Client: One arginine on a target helix meets two acidic side chains of the starting binder. What are we looking at?

Consultant: Part of a P27 family phage terminase small subunit from Bradyrhizobium quebecense, where arginines lie among hydrophobic residues. Every structure and binding change we discuss comes from computation, not measurement.

Client: Here is the target: MTEHPVGNPPDHLSAETRVWWKQIAEHFDFEAYQRRVLQACAEAWDRKEQARLALVQYGLTYEDAKGMVRARPEIMIERDSRTAYLRAMRELDLEKAPPPNLRKTWEGEQPWEGQDT

And the starting 70-residue minibinder: SFYEFLYNEFREDLRDFLYQLEQMLENGMDPEEVREYAKESVESYEDFDIGKDLIDEFLEAVEELLEEFQ

Folding the sequences together gives this model.
Amino acid sequence: MTEHPVGNPPDHLSAETRVWWKQIAEHFDFEAYQRRVLQACAEAWDRKEQARLALVQYGLTYEDAKGMVRARPEIMIERDSRTAYLRAMRELDLEKAPPPNLRKTWEGEQPWEGQDT
Amino acid sequence: SFYEFLYNEFREDLRDFLYQLEQMLENGMDPEEVREYAKESVESYEDFDIGKDLIDEFLEAVEELLEEFQ
Repeated sequence: MTEHPVGNPPDHLSAETRVWWKQIAEHFDFEAYQRRVLQACAEAWDRKEQARLALVQYGLTYEDAKGMVRARPEIMIERDSRTAYLRAMRELDLEKAPPPNLRKTWEGEQPWEGQDT
Repeated sequence: SFYEFLYNEFREDLRDFLYQLEQMLENGMDPEEVREYAKESVESYEDFDIGKDLIDEFLEAVEELLEEFQ
């Protein structure tokens, strides 16, 4: 129903993740199933970042009804989302080089121009 | 190489996680719960075959951190 051309990222992705998607699509020709892996990768990164930002805003812990300090669920969401992102990156291991790294895109680097060997 | 990419990503992730564990302890979370939380949280990394030295170094750092809160 919501099938988009591979070069067009889903609208629900963050702005920086949509930029990353377009850069990937410009350099690689994906089959339809690879687009679904790419979307899972992008969504996992955005979930990771949303969880991280929630932890920045609310802290890492909360008190339960008994007054015990517990870890906020966003910690595991961030970590699970990060591993989901890395699994998708491994599956997208295109042409013997990793796809550009979203961490570097979010930090201002352009990994497609200076990827480490 | 892709292996070097994964290795660096896991190293950065574990460093960040150690910082988070320290903050959880400072907030008053039980050190034994933090230990178990840390051990369980890195089990998924075995799936990536990046070698055990990063995980072992991380878990050693967790034990050192916990000694500071005992």

Consultant: That arginine is the target's Arg82, paired with Glu9 and Asp13 on the binder's first helix. Each design is built on and compared with the best so far, the incumbent.

Client: What about Asp13 to Ala, Asn27 to Gln and Glu40 to Ser in the binder?

Consultant: That is predicted to weaken binding. Ala13 cannot make aspartate's salt bridges to target Arg79 and Arg82, the likeliest cost. Gln27 preserves the hydrogen bond to target Thr61, and position 40 has no steady contact either way.

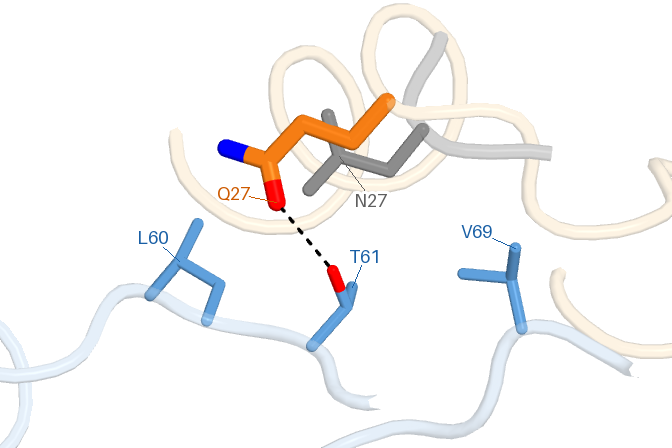
Asn27 to Gln near target Thr61, with the old side chain gray, the new one orange and target residues blue. Each close-up shows one of several predicted models, with close polar atoms joined by dashes; the text counts only contacts that most of the models share.

Client: Phe5 to Trp, Leu6 to Glu and Glu9 to Gly?

Consultant: These are predicted to impair binding. Trp5 reaches target Leu86, but Glu6 only grazes that leucine, and Gly9 gives up the salt bridge to target Arg82. The first helix probably loses both hydrophobic cover and charge pairing.

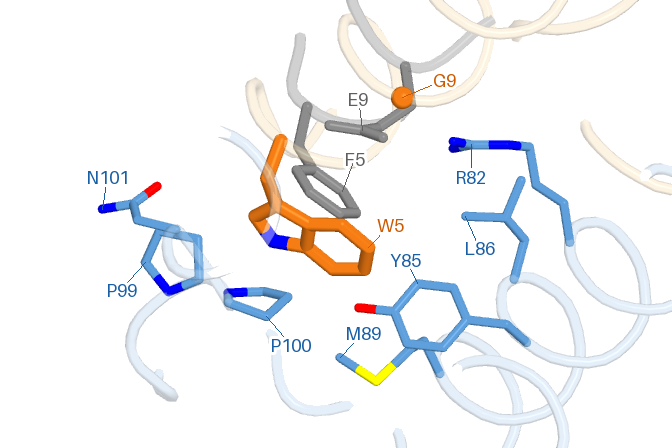
Phe5 to Trp and Glu9 to Gly near target Arg82, Leu86 and Met89.

Client: Phe2 to Ile, Phe17 to Met and Met29 to Val?

Consultant: This design is predicted to bind far more weakly. It docks differently, with Ile2 against target Phe28 and Phe30, and Met17 lacking the ring's contact with target Arg79. With everything moved, blame is hard to assign.

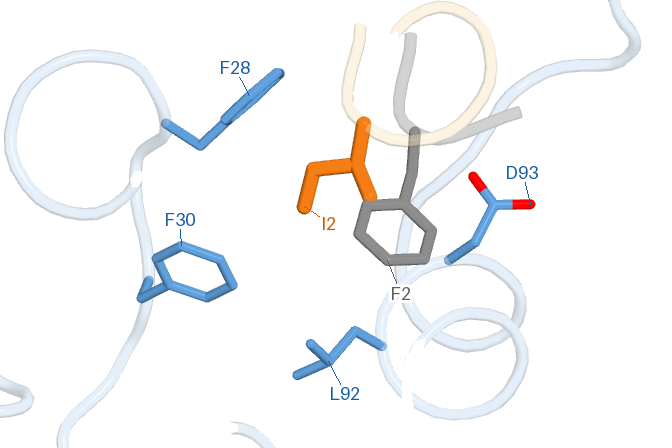
Phe2 to Ile near target Phe28 and Phe30, with the old binder overlaid on the new pose.

Client: Glu9 to Asn, Asp13 to Lys and Gln20 to Arg?

Consultant: They are computed to be strongly unfavorable, and no reliable pose emerges. Two acids that paired with target Arg82 vanish while two positive charges arrive, so repulsion from the target's arginines is plausible.

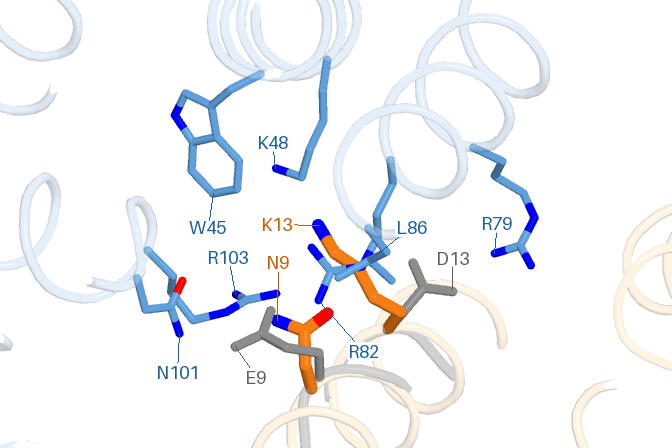
Glu9 to Asn and Asp13 to Lys, overlaid on the earlier pose near target Arg79 and Arg82.

Client: Phe2 to Ile, Met24 to Leu and Ser41 to Thr?

Consultant: This set is predicted to boost binding and becomes the incumbent. Met24 lay against target Leu60 and Thr61; branched Leu24 nestles among Leu60, Ala71 and Ile75, an entirely hydrophobic patch. On the second helix, Thr41 firms up a faint contact with target Met76. Those gains may outweigh Ile2's looser contact with target Met89, though no replacement is isolated.

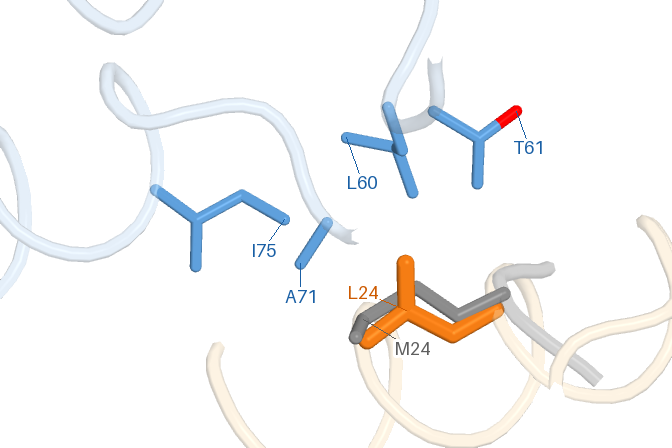
Met24 to Leu near target Leu60, Ala71 and Ile75.

Client: Glu9 to Phe, Asp16 to Glu and Glu33 to Asp?

Consultant: They are predicted to diminish binding sharply. Phe9 finds target Trp45, but Glu16 trades a salt bridge with target Arg82 for a place near the like-charged Glu78. The shorter Asp33 loses target Arg70. Conserving a charge need not conserve its pairing.

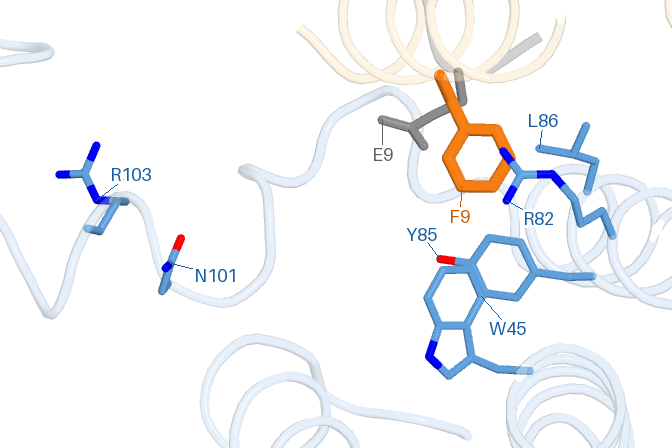
Glu9 to Phe near target Trp45, Arg82 and Leu86.

Client: Leu24 to Arg, Asn27 to Leu and Phe48 to Ser?

Consultant: These are predicted to impair binding severely, leaving no dependable pose. Arginine brings charge to Leu24's hydrophobic seat, and serine removes the ring that covered target Leu86, Arg87 and Arg90. Either could be costly.

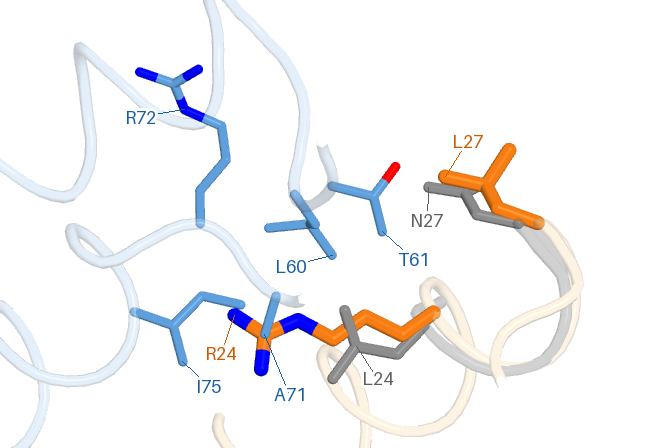
Leu24 to Arg and Asn27 to Leu, overlaid on the earlier pose near target Leu60 and Thr61.

Client: Asp16 to Gln, Phe17 to Trp and Asp47 to Trp?

Consultant: The design is predicted to bind more weakly. Both tryptophans make contact, but position 47 loses its salt bridge to target Arg87, and Gln16 offers target Arg82 only a hydrogen bond. Added bulk apparently fails to repay the lost charge pairs.

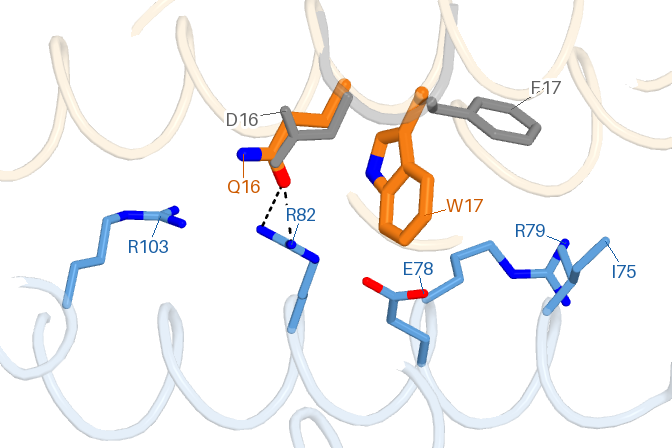
Phe17 to Trp and Asp16 to Gln near target Glu78, Arg79 and Arg82.

Client: Ile2 to Pro, Phe17 to Tyr and Ile50 to Leu?

Consultant: Predicted binding is about unchanged, so the incumbent stays. The pose shifts, and Tyr17 only skims target Arg79, where phenylalanine sat snugly. Binder Glu9 takes over target Arg82 while binder Asp16 turns to target Arg103, perhaps compensating.

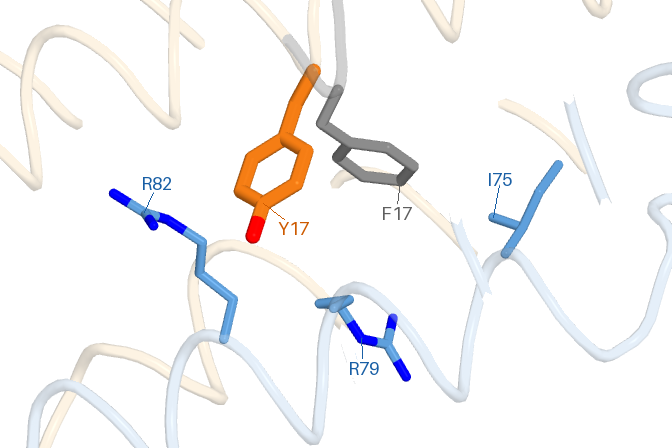
Phe17 to Tyr near target Ile75, Arg79 and Arg82.

Client: Glu12 to His, Asp13 to Asn and Leu24 to Phe?

Consultant: That combination is computed to be highly unfavorable, and its placement is uncertain. Asn13 resembles aspartate in shape but lacks the charge that paired with target Arg79 and Arg82. That may matter, as may the larger Phe24.

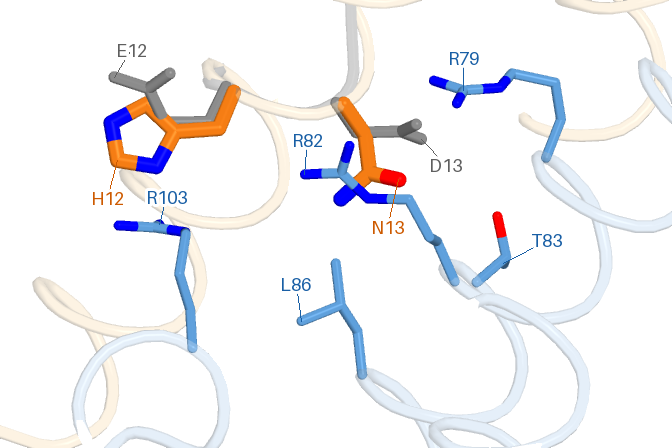
Asp13 to Asn and Glu12 to His, overlaid on the earlier pose near target Arg79 and Arg82.

Client: Leu6 to Met, Asp47 to Leu and Ile50 to Val?

Consultant: They are predicted to diminish binding. Met6 keeps target Arg90 but loses Leu86, and Leu47 cannot form a salt bridge with target Arg87. Ile50 was hardly engaged, so the other two seem likelier causes.

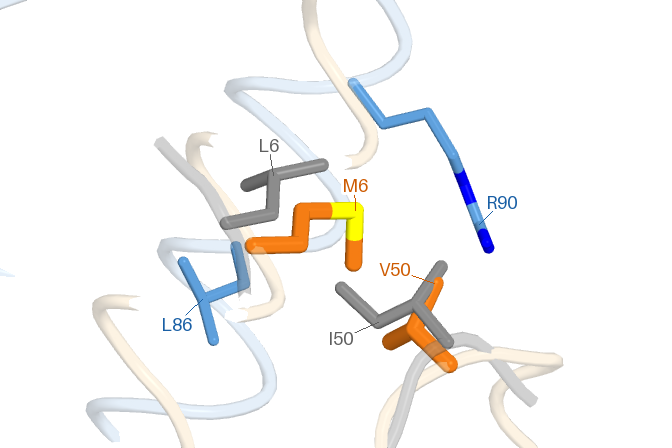
Leu6 to Met and Ile50 to Val near target Leu86 and Arg90, with the old binder overlaid on the new pose.

Client: Ser1 to Ile, Ile2 to Phe and Asp49 to Gln?

Consultant: This is predicted to weaken binding greatly. Phe2 meets target Met89 and Asp93, and Ile1 has no steady partner. Gln49, in a binder loop, drops a salt bridge to target Arg90, and binder Asp16 loses target Arg82. Those losses may contribute, but hardly explain the size of the drop.

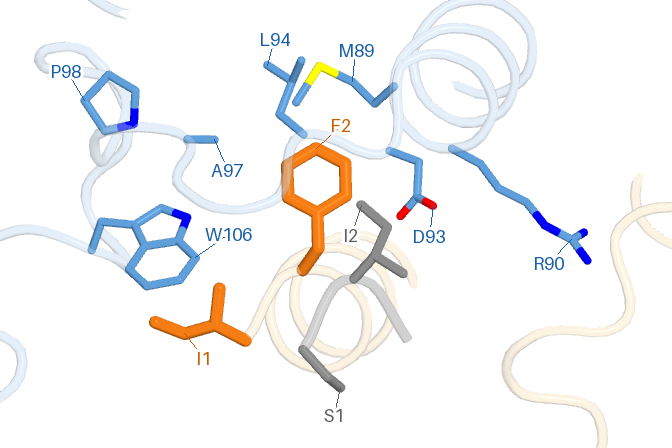
Ile2 to Phe and Ser1 to Ile near target Met89, Arg90 and Asp93.

Client: Phe5 to Leu, Leu24 to Phe and Tyr45 to Asn?

Consultant: The result is predicted to bind much more weakly. Phe24 still occupies its patch, but Leu5 loses target Met89 and Asn45 loses target Thr83. The pose shifts, and binder Leu6 and Glu9 leave target Leu86, suggesting that this end of the interface loosens.

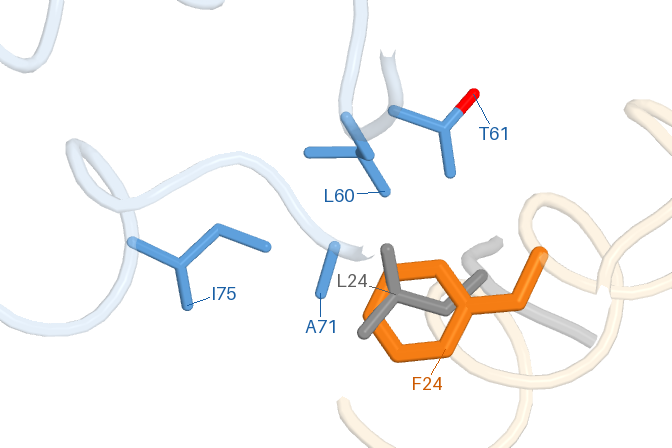
Leu24 to Phe near target Leu60, Thr61, Ala71 and Ile75.

Client: Phe5 to Met, Glu9 to Gly and Glu33 to Asp?

Consultant: These are predicted to impair binding greatly. Asp33 keeps the bridge to target Arg70 here, pointing suspicion at the first helix. Met5 loses target Met89, and Gly9 has no side chain to lay against target Leu86. Glycine also tends to destabilize helices.

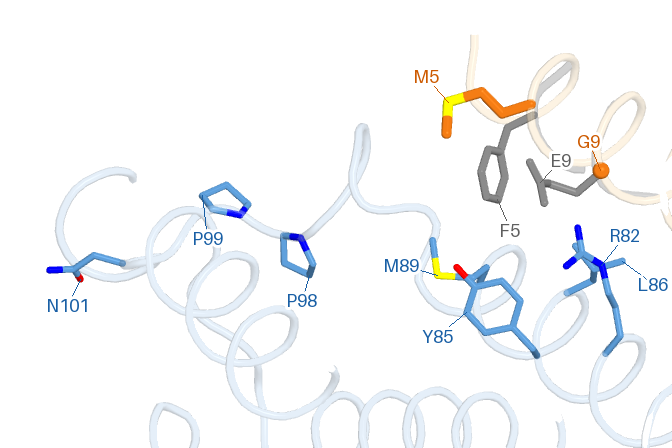
Phe5 to Met and Glu9 to Gly near target Arg82, Leu86 and Met89.

Client: Leu24 to Pro, Asn27 to Asp and Met29 to Phe?

Consultant: They are computed to be very unfavorable, with no trustworthy pose to inspect. Proline lacks the backbone hydrogen a helix needs, so it may distort the first helix while removing Leu24's hydrophobic contacts.

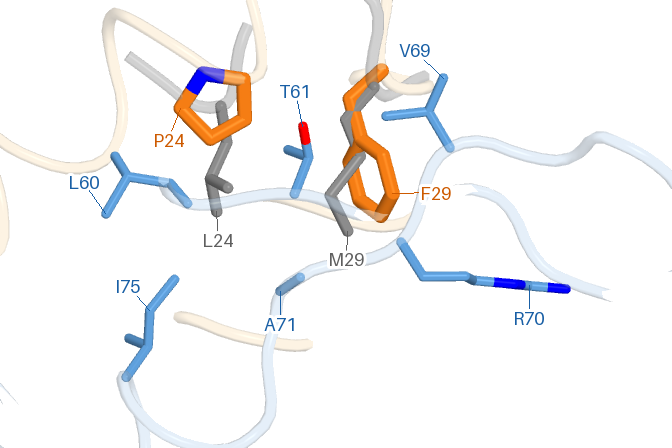
Met29 to Phe and Leu24 to Pro, overlaid on the earlier pose near target Leu60 and Ala71.

Client: Gln20 to Glu, Tyr37 to Phe and Ile50 to Asn?

Consultant: The set is computed to be roughly neutral and is not kept. Phe37 retains target Ala71, Ile75 and Met76, so the hydroxyl seems dispensable. Glu20 pairs with target Arg79 but sits near target Glu78, and attraction and repulsion may cancel.

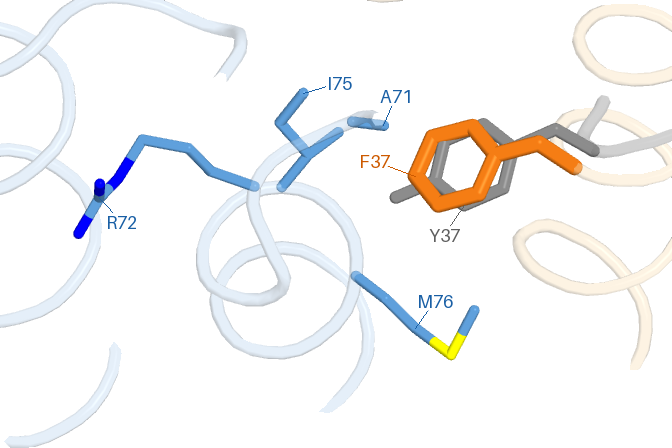
Tyr37 to Phe near target Ala71, Ile75 and Met76.

Client: Glu9 to Arg, Glu33 to Ser and Phe48 to Asp?

Consultant: That is predicted to diminish binding steeply. Arg9 puts positive charge beside target Arg82, Ser33 loses the bridge to target Arg70, and Asp48 holds none of the ring's contacts as the pose shifts. Even near arginines, an acid seems no substitute for that ring.

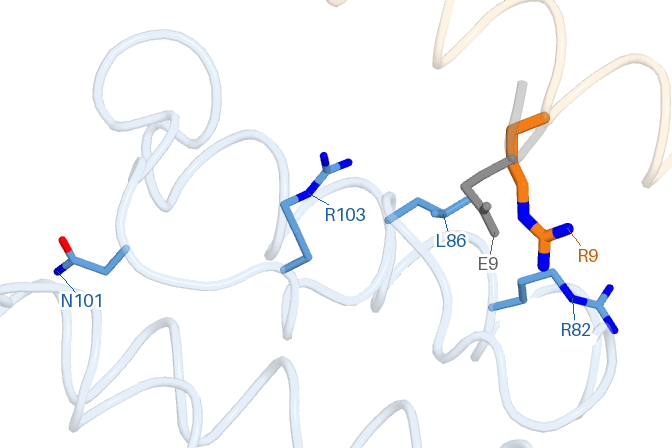
Glu9 to Arg near target Arg82 and Leu86.

Client: Leu24 to Glu, Asp47 to Glu and Phe48 to Lys?

Consultant: This design is predicted to bind far more weakly, in a different pose. Glu24 keeps only target Leu60, and Lys48 finds no steady partner. Glu47 pairs with target Arg90, but that apparently cannot offset charging two hydrophobic positions.

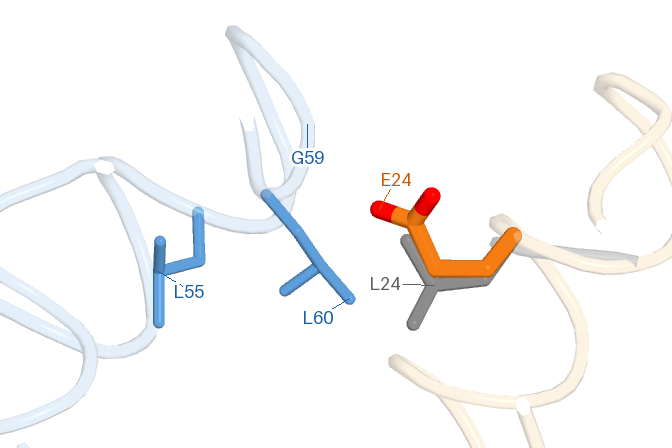
Leu24 to Glu near target Leu55 and Leu60, with the old binder overlaid on the new pose.

Client: Met29 to Val, Tyr37 to Met and Glu40 to Ser?

Consultant: These are predicted to strengthen binding and are carried forward. In the binder's loop, Val29 rests against target Val69 and Arg70 instead of Ala71. Flexible Met37 retains target Ala71, Ile75 and Met76, while Ser40 just brushes Met76. Binder Glu9 also replaces Asp16 as a partner for target Arg82. A better hydrophobic fit is plausible, but the credit cannot be divided.

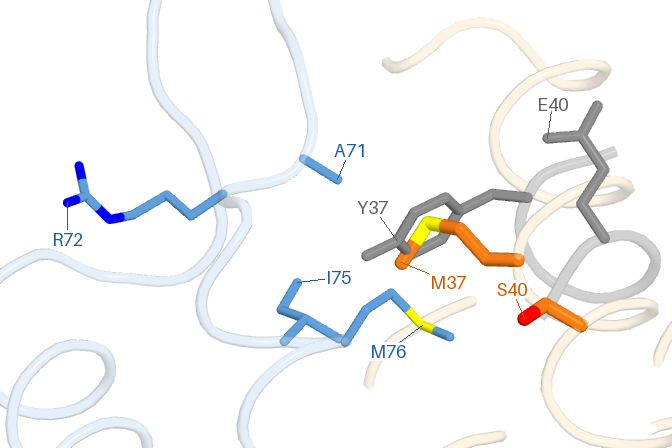
Tyr37 to Met and Glu40 to Ser near target Ala71, Ile75 and Met76.

Client: Which design comes out best overall?

Consultant: That one, combining Phe2 to Ile, Met24 to Leu, Met29 to Val, Tyr37 to Met, Glu40 to Ser and Ser41 to Thr. It is predicted to bind more tightly than the start, with a confidently modelled interface.

Its sequence is: SIYEFLYNEFREDLRDFLYQLEQLLENGVDPEEVREMAKSTVESYEDFDIGKDLIDEFLEAVEELLEEFQ

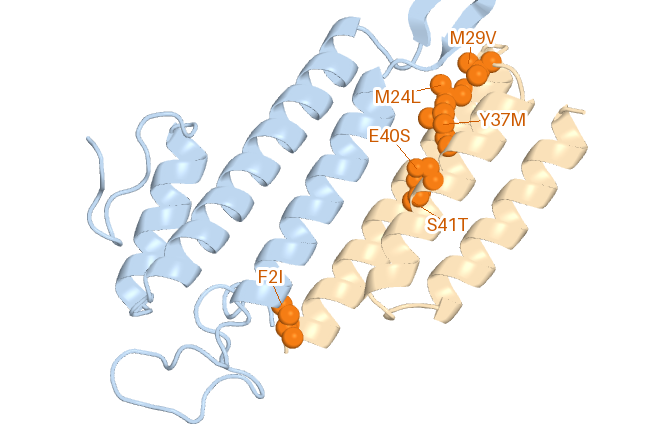
The final complex, with the target pale blue, the binder pale orange and side chains that differ from the start as orange spheres.

Client: So what does this target want from a binder?

Consultant: The predictions favor acids facing its arginines: binder Asp13 at target Arg79 and Arg82, and likewise Glu9 at Arg82, Glu33 at Arg70 and Asp47 at Arg87.

They also favor two hydrophobic clusters. Binder Phe5, Leu6, Phe10 and Phe48 surround target Leu86, while binder Leu24, Val29 and Met37 cover the patch formed by target Leu60, Val69, Ala71, Ile75 and Met76. Between them, binder Phe17 lies against target Arg79. Position 37 accepts either a ring or methionine.

Designs fare worse when they neutralize binder Asp13 or Asp47, put positive charge at 9 or 13, put charge at 24 or 48, or bring glycine or proline to 9 or 24, respectively. Because the replacements come in groups, each of these preferences remains an inference.